# Mutational analysis of a minibinder against a Bacillaceae AraC effector-binding domain-containing protein

The target is an AraC effector-binding domain-containing protein from Bacillaceae.

Target sequence: MDVKVEKRSKVILIGMEIKTYGIMKKDVPNSIPGLWEEFNKVSDQISNRVNEHEEYGLIEFPKGWQLGNRFHYTVAVAVSDTSEIPEGMVVKELPEQEYCIIRYQGEAKEIGKGFNYFYNEWLPKSDYQKSGAFECEYYGKGFKVDNPDSILEVHFPVTKK

Starting minibinder sequence: NFLVYLAYAAVNYPGFTDVAEKKQAAENAISYLEELIDESDDDEYKSEARYAIEMLEEAKAKL

Predicted starting complex, target first:
Amino acid sequence: MDVKVEKRSKVILIGMEIKTYGIMKKDVPNSIPGLWEEFNKVSDQISNRVNEHEEYGLIEFPKGWQLGNRFHYTVAVAVSDTSEIPEGMVVKELPEQEYCIIRYQGEAKEIGKGFNYFYNEWLPKSDYQKSGAFECEYYGKGFKVDNPDSILEVHFPVTKK
Amino acid sequence: NFLVYLAYAAVNYPGFTDVAEKKQAAENAISYLEELIDESDDDEYKSEARYAIEMLEEAKAKL
């Protein structure tokens, strides 16, 4: 795991949002893969993308969220402005603040390892705490679908205790 | 794996600076995981939930 903490500028995202259990309920299908498939069919409708090689999976926990409740998941891309918002899409914002950025090699199905490493190993041993009720998956040029040599990257909002 | 992640996300919800709030979040997560074990027929899924409970009990004890 390659870990760094750095201040990042505000990022404006446009994408498609669902409320989901993810895999928390065994008998409820995980709706996140279907969201990615649907977004990829219409993502070319988004003008003003900052980088055509970057995509985000934004995870948001509503106020008062508890395990077993749905969380919000948004498949999105970074844009320079919100002058045009395609039908069925929403605007999100990654605030300017410090982020813990974890990079590691693996396939997309191994993205959970990055989240677990942050919460179970890095955060408890650090001088930091979570500063926002969200985190994201970041897919850039180092990411390759169904490839074990892919670079996975996850971002967590943090602030010093 | 995802159950453990989400369990810890609940405990580390931003703004929980009070030990009592973190402890309550851990207890709520444990209660949900116990229900999940009671409702599931999947041995692997139950094993993951039991591991998450064990981790939460350990984290709670350190508060």
């Amino acid at each position: 795991m390659d870990v760094k903490v750095e201040k990042r500028s505000k990022v404006i995202l446009i994408g498609m949002e669902i409320k989901t259990y993810g895999i928390m309920k065994k008998d409820v299908p995980n709706s996140i893969p279907g969201l990615w498939e649907e977004f990829n069919k219409v993502s070319d409708q988004i003008s003003n993308r900052v980088n055509e090689h970057e995509e985000y999976g934004l995870i948001e926990f509503p106020k008062g969220w508890q395990l077993g409740n749905r969380f919000h998941y948004t498949v999105a891309v970074a844009v320079s402005d919100t002058s045009e918002i395609p039908e069925g899409m929403v605007v999100k914002e990654l605030p300017e603040q410090e982020y813990c950025i974890i990079r590691y090699q693996g396939e997309a199905k191994e993205i959970g390892k990055g989240f677990n490493y942050f919460y179970n190993e890095w955060l408890p041993k650090s001088d930091y705490q979570k500063s926002g009720a969200f985190e994201c998956e970041y897919y850039g040029k180092g990411f390759k679908v169904d490839n074990p040599d892919s670079i996975l990257e996850v971002h967590f909002p943090v602030t010093k205790k | 794996n995802f159950l453990v992640y989400l369990a810890y996300a609940a405990v580390n919800y931003p703004g929980f600076t009070d030990v009592a709030e973190k402890k309550q979040a851990a207890e709520n997560a444990i209660s949900y995981l116990e229900e999940l074990i009671d409702e599931s027929d999947d041995d692997e899924y139950k094993s993951e939930a039991r591991y998450a409970i064990e981790m939460l009990e350990e984290a709670k004890a350190k508060l």

All structures and effects on binding described here come from computational prediction, not from experiment.

## Trial 1. L3Y/Y13V/A29M

L3Y/Y13V/A29M scores far below the starting design, which remains the incumbent. Before mutation, binder Tyr13 lies against target Phe61, Pro62 and Ala133 and hydrogen-bonds to the backbone of Pro62 and Lys63, while binder Leu3 and Ala29 touch target Met24 and Leu67, respectively. The variant cannot be placed reliably on the target. Valine lacks tyrosine's reach and hydroxyl, and the other replacements add bulk at the interface, so any of them could be responsible.

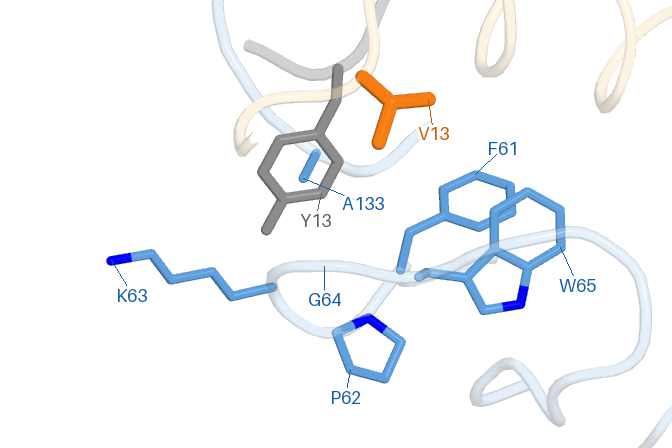
Y13V near target Phe61, Pro62, Lys63 and Ala133, with the old side chain gray, the new one orange and target residues blue. Here and below, any dashes link polar atoms that lie close in one sampled model; the text follows the consensus of the predictions, so the two can differ.

## Trial 2. Y5F/L6M

With Y5F/L6M, predicted affinity decreases. In the incumbent's first helix, Tyr5 meets target Phe115 and Tyr119 and hydrogen-bonds to Glu135, and binder Leu6 sits among target Met24, Phe61, Trp65 and Phe71. No dependable binding mode emerges for the variant. Removing the hydroxyl or exchanging branched leucine for flexible methionine might explain the loss.

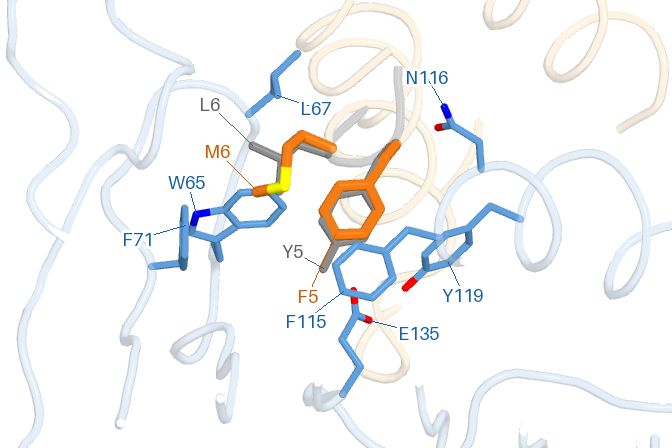
Y5F and L6M with target Trp65, Phe71, Phe115, Tyr119 and Glu135.

## Trial 3. L36W/Y45L

L36W/Y45L ranks lower than the incumbent. Binder Leu36, in the second helix, only grazes target Met24, whereas tryptophan rests against both Ile23 and Met24. In the binder's third helix, replacing Tyr45 removes hydrogen bonds to the backbone of those target residues, along with contact to Lys26. The added nonpolar contact apparently does not offset the costs of this pair.

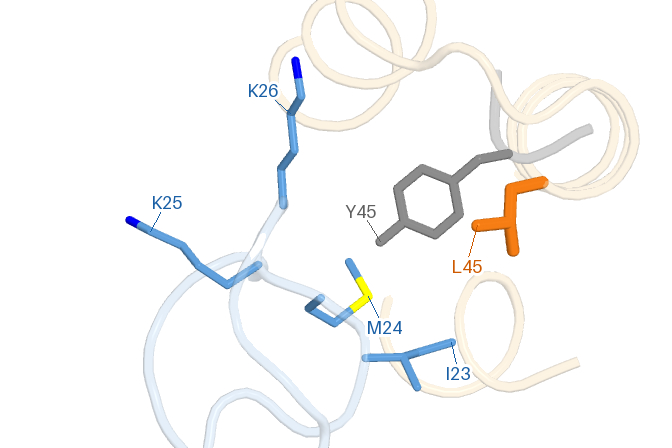
Y45L beside target Ile23, Met24, Lys25 and Lys26.

## Trial 4. F2M/L3I

F2M/L3I is a better predicted binder and becomes the incumbent. Near the binder's N terminus, Met2 keeps phenylalanine's contact with target Ile23 but not with Phe115, and binder Ile3 touches target Met24 as leucine does. Binder Val4 and Tyr32 gain contacts with target Asn116 and Met24, respectively, while contacts with target Lys26 disappear. A slimmer, flexible residue at position 2 may let the helix settle more comfortably, although neither mutation is tested alone.

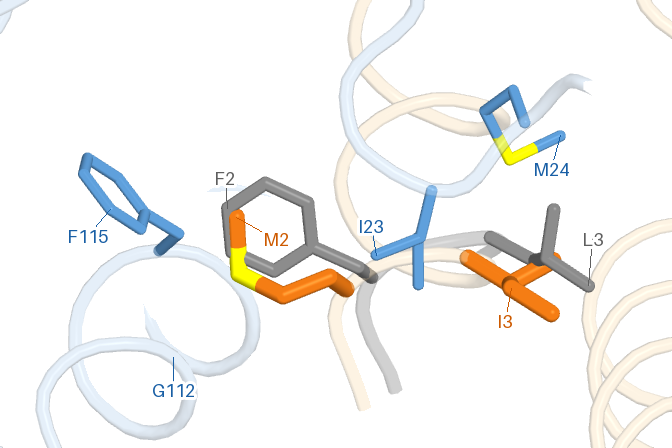
F2M and L3I with target Ile23, Met24, Gly112 and Phe115.

## Trial 5. A29G/Y32F/K60I

Predicted affinity increases greatly with A29G/Y32F/K60I, and these mutations are carried forward alongside F2M/L3I. In the binder's second helix, Phe32 retains contact with target Met24, Leu67 and Gly68 but gives up tyrosine's hydrogen bond to the Met24 backbone. Binder Gly29 only brushes target Leu67, and binder position 60 makes no lasting contact before or after.

Elsewhere, binder Ala9 and Tyr13 now reach target Trp65, and Tyr13 hydrogen-bonds to the target Gly64 backbone, although some N-terminal contacts are lost. Trimming the second helix plausibly lets this target loop fit more closely against the binder.

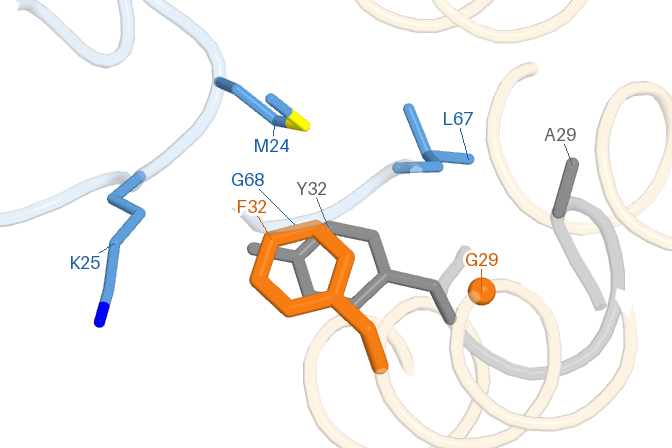
Y32F and A29G with target Met24, Lys25, Leu67 and Gly68.

## Trial 6. A7I/L56Y

A7I/L56Y ranks far lower than the new incumbent. Binder Ile7 engages target Leu67 more fully than alanine does, while binder position 56 stays at the edge of contact with it. Binder Leu6 and Ala9, however, both lose target Trp65. The larger side chains may displace that target loop or disturb the packing of the binder's own helices.

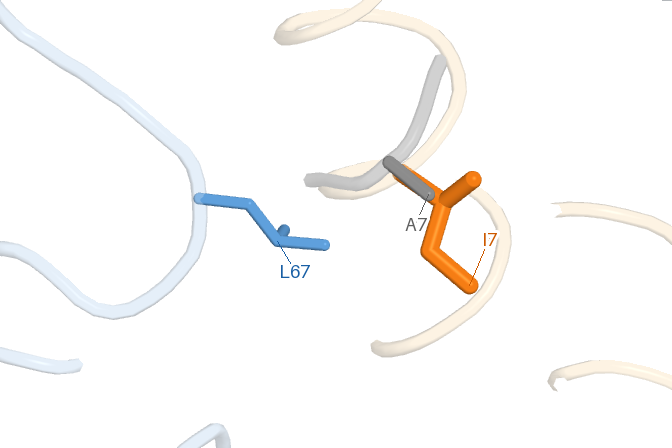
A7I next to target Leu67.

## Trial 7. D43P/A59I

D43P/A59I is a poorer predicted binder than the incumbent. Both positions lie in the binder's third helix and make no consistent target contact in either form, so direct interactions do not explain the result. Binder Ala9 and Tyr13 lose target Trp65, and the hydrogen bond to target Gly64 disappears, suggesting an indirect effect on the fit.

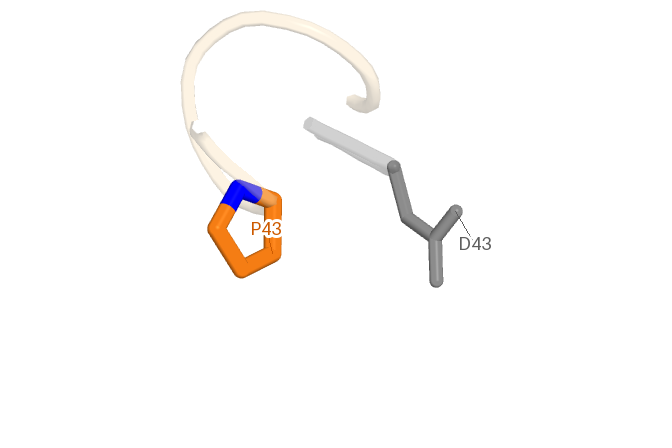
D43P, with no target residue close enough to be drawn.

## Trial 8. M2Q/Y8I/F16Y

M2Q/Y8I/F16Y scores below the incumbent. Binder Gln2 gains a hydrogen bond to the target Ile23 backbone but loses methionine's contact with Phe71. Binder Ile8 still touches target Tyr119 but lacks tyrosine's contact and hydrogen bond with Asn120. In the binder's loop, Tyr16 adds hydrogen bonds to the backbone of target Gly64 and Trp65. Because polar groups must shed water to pair, the new bonds may repay too little of what is lost.

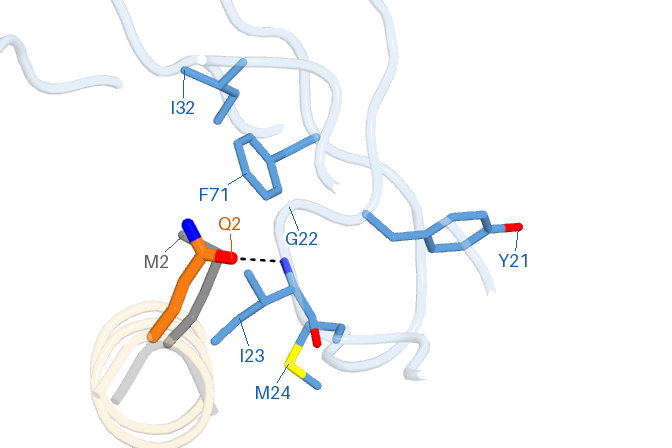
M2Q among target Gly22, Ile23, Met24 and Phe71.

## Trial 9. A9G/A10S

Predicted affinity decreases sharply with A9G/A10S. Binder Ala9 sits against target Phe61 and Trp65, whereas glycine only skims Trp65 and Tyr119. Binder Ser10 keeps alanine's contact with target Trp65 but brings a hydroxyl to an aromatic surface. Both replacements also favor helices less than alanine does, so poorer nonpolar packing and a less stable first helix could each contribute.

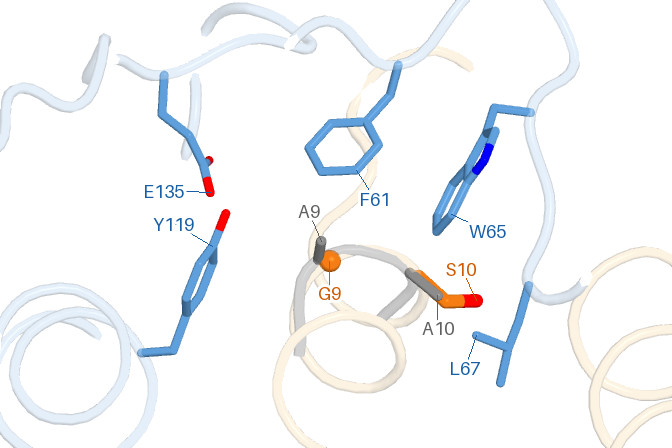
A9G and A10S with target Phe61, Trp65 and Tyr119.

## Trial 10. M2W/Y5F/Y45I

M2W/Y5F/Y45I is a much poorer predicted binder. Binder Trp2 spreads further than methionine, adding target Ile32, Ile59, Tyr73 and Phe115. Binder Phe5 gains target Ile59 and Phe61 but cannot hydrogen-bond to Glu135, and binder Ile45 loses tyrosine's bond to the target Met24 backbone. Broader contact is not sufficient here: tryptophan may crowd its site, or the Glu135 carboxylate may be left unpaired beside a nonpolar ring.

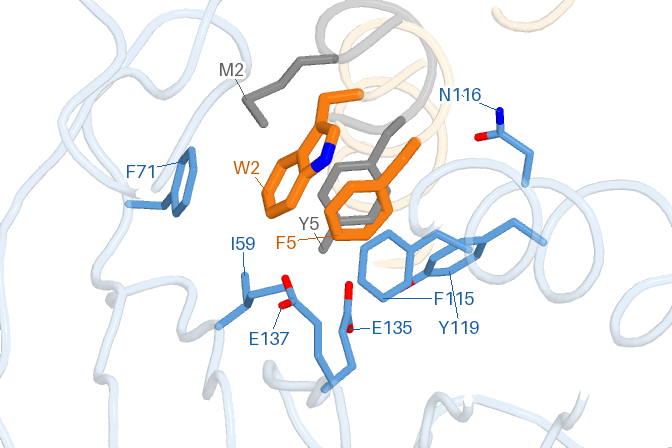
Y5F and M2W with target Ile59, Phe71, Phe115, Tyr119 and Glu135.

## Trial 11. N12I/L56I

The N12I/L56I variant ranks lower than the incumbent. At the end of the binder's first helix, Ile12 keeps asparagine's contact with target Tyr119 and adds Lys130. Binder Ile56, like leucine, scarcely reaches target Leu67. These contacts offer no clear reason for the decline, though β-branched side chains may suit these helical positions less well.

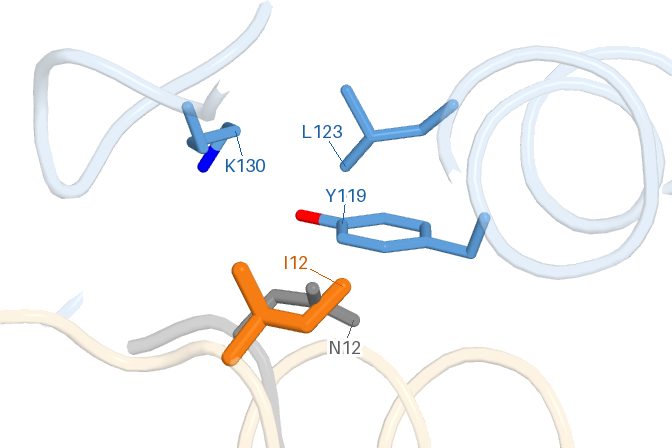
N12I near target Tyr119, Leu123 and Lys130.

## Trial 12. Y5N/K46I/E48D

Y5N/K46I/E48D scores about level with the incumbent and is not adopted. Binder Asn5 loses target Tyr119 and Glu135 but still touches Phe115 and hydrogen-bonds to the backbone of Gly112 and Asn116. Binder positions 46 and 48 remain outside the interface. The bond to target Glu135 thus appears replaceable, perhaps because asparagine finds other polar partners and leaves the carboxylate room for water.

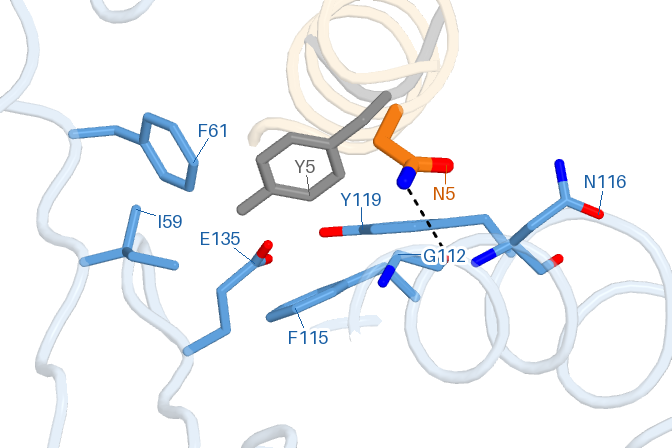
Y5N with target Gly112, Phe115, Asn116, Tyr119 and Glu135.

## Trial 13. E21A/F32Y

E21A/F32Y scores far below the incumbent. Restoring binder Tyr32 restores its hydrogen bond to the target Met24 backbone, but binder Tyr45 loses its own bond there, and binder Phe16 leaves target Gly64. Binder position 21 has no persistent target contact in either form. Together with trial 5, this suggests that a hydroxyl at position 32 imposes a less favorable fit, although an effect of E21A on the fold cannot be excluded.

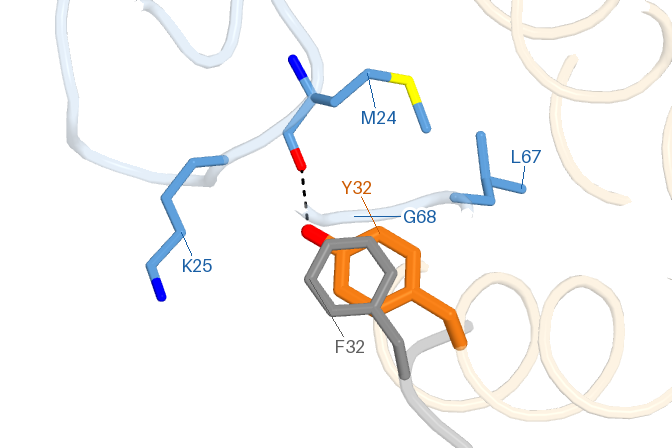
F32Y beside target Met24, Lys25, Leu67 and Gly68.

## Trial 14. V19A/K23R/Y45I

V19A/K23R/Y45I leaves predicted affinity essentially unchanged, and the incumbent stays. Binder positions 19 and 23 do not engage the target before or after. Binder Ile45 forfeits the hydrogen bond to target Met24, while binder Glu39 gains a backbone hydrogen bond with target Lys26. The binder's Tyr45 therefore seems dispensable, which points toward M2W or Y5F as the source of the loss in trial 10.

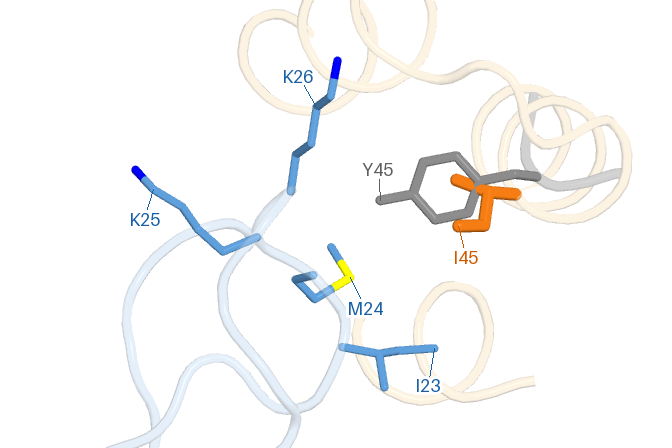
Y45I near target Ile23, Met24, Lys25 and Lys26.

## Trial 15. L6M/L33Y/D41W

With L6M/L33Y/D41W, the design ranks far lower. Binder Met6 has the same nonpolar partners as leucine, binder Tyr33 touches target Met24 as well as Leu67, and Trp41, in a binder loop, leans on target Lys25 and Lys26. Meanwhile, binder Tyr13 loses target Trp65 and its hydrogen bonds to the backbone of Pro62 and Gly64. The added bulk may shift the binder away from this loop, though L6M could also contribute.

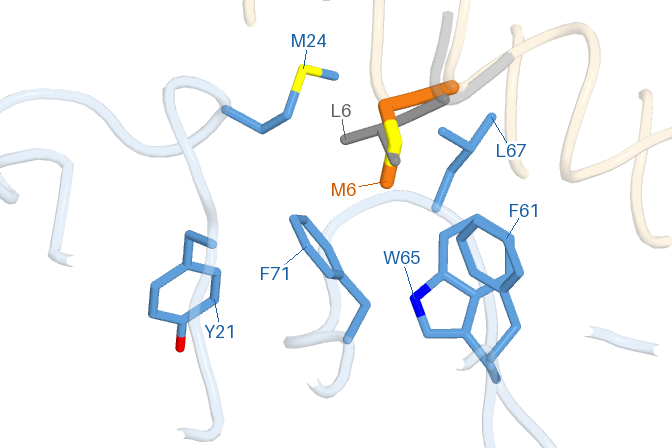
L6M among target Met24, Phe61, Trp65 and Phe71.

## Trial 16. G29I/Y45D

G29I/Y45D is a far poorer predicted binder. Its placement on the target is too uncertain to assign contacts. In the incumbent, Gly29 lies just off target Leu67, and binder Tyr45 bonds to the target Met24 backbone. Since trial 14 tolerates losing that tyrosine, crowding by Ile29 is a plausible cause, echoing A29M in trial 1. The new charge on Asp45 may also matter.

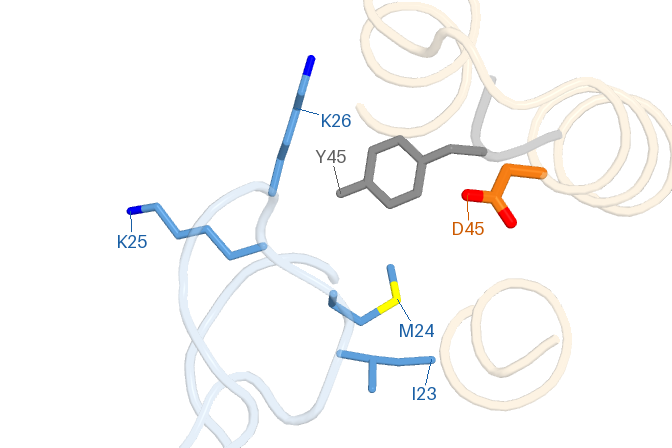
Y45D with target Ile23, Met24, Lys25 and Lys26.

## Final design and target preferences

The best design is that of trial 5, which carries F2M/L3I/A29G/Y32F/K60I and ranks far higher than the starting design, with a confidently predicted interface.

Final sequence: NMIVYLAYAAVNYPGFTDVAEKKQAAENGISFLEELIDESDDDEYKSEARYAIEMLEEAIAKL

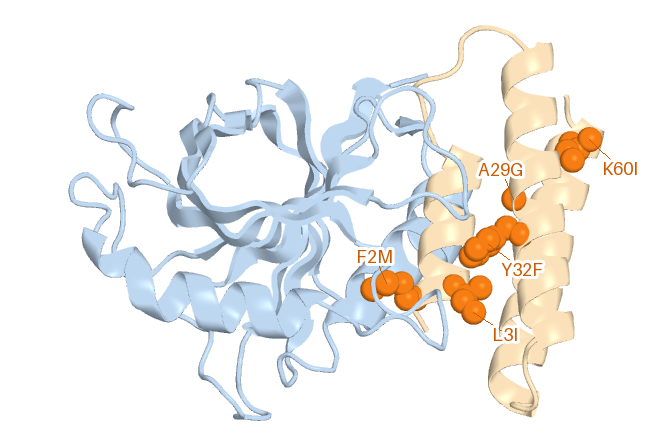
The final complex, with the target pale blue, the binder pale orange and side chains that differ from the start as orange spheres.

The predictions favor a first helix fitted closely to the target's nonpolar surface, although every preference is inferred from combined mutations. Flexible Met2 and branched Leu6 on the binder together cover target Ile23, Met24, Phe61, Trp65 and Phe71, and small, helix-forming Ala9 and Ala10 meet target Trp65. Binder positions 5 and 8 appear to suit side chains that can both pack and hydrogen-bond: Tyr5 pairs with target Glu135, with asparagine a tolerated alternative, and Tyr8 with target Asn120.

The target loop from Pro62 to Gly68 is best accommodated by binder Tyr13, which bonds to its backbone, together with a very small residue at position 29 and nonpolar Phe32 and Leu33 against target Leu67. The hydrogen bond from binder Tyr45 appears optional.

The predictions disfavor variants with bulk at binder positions 2, 7 or 29, phenylalanine at 5, glycine and serine at 9 and 10, or a hydroxyl on the ring at 32. Above all, they favor preserving the fit around target Trp65 over adding contacts elsewhere.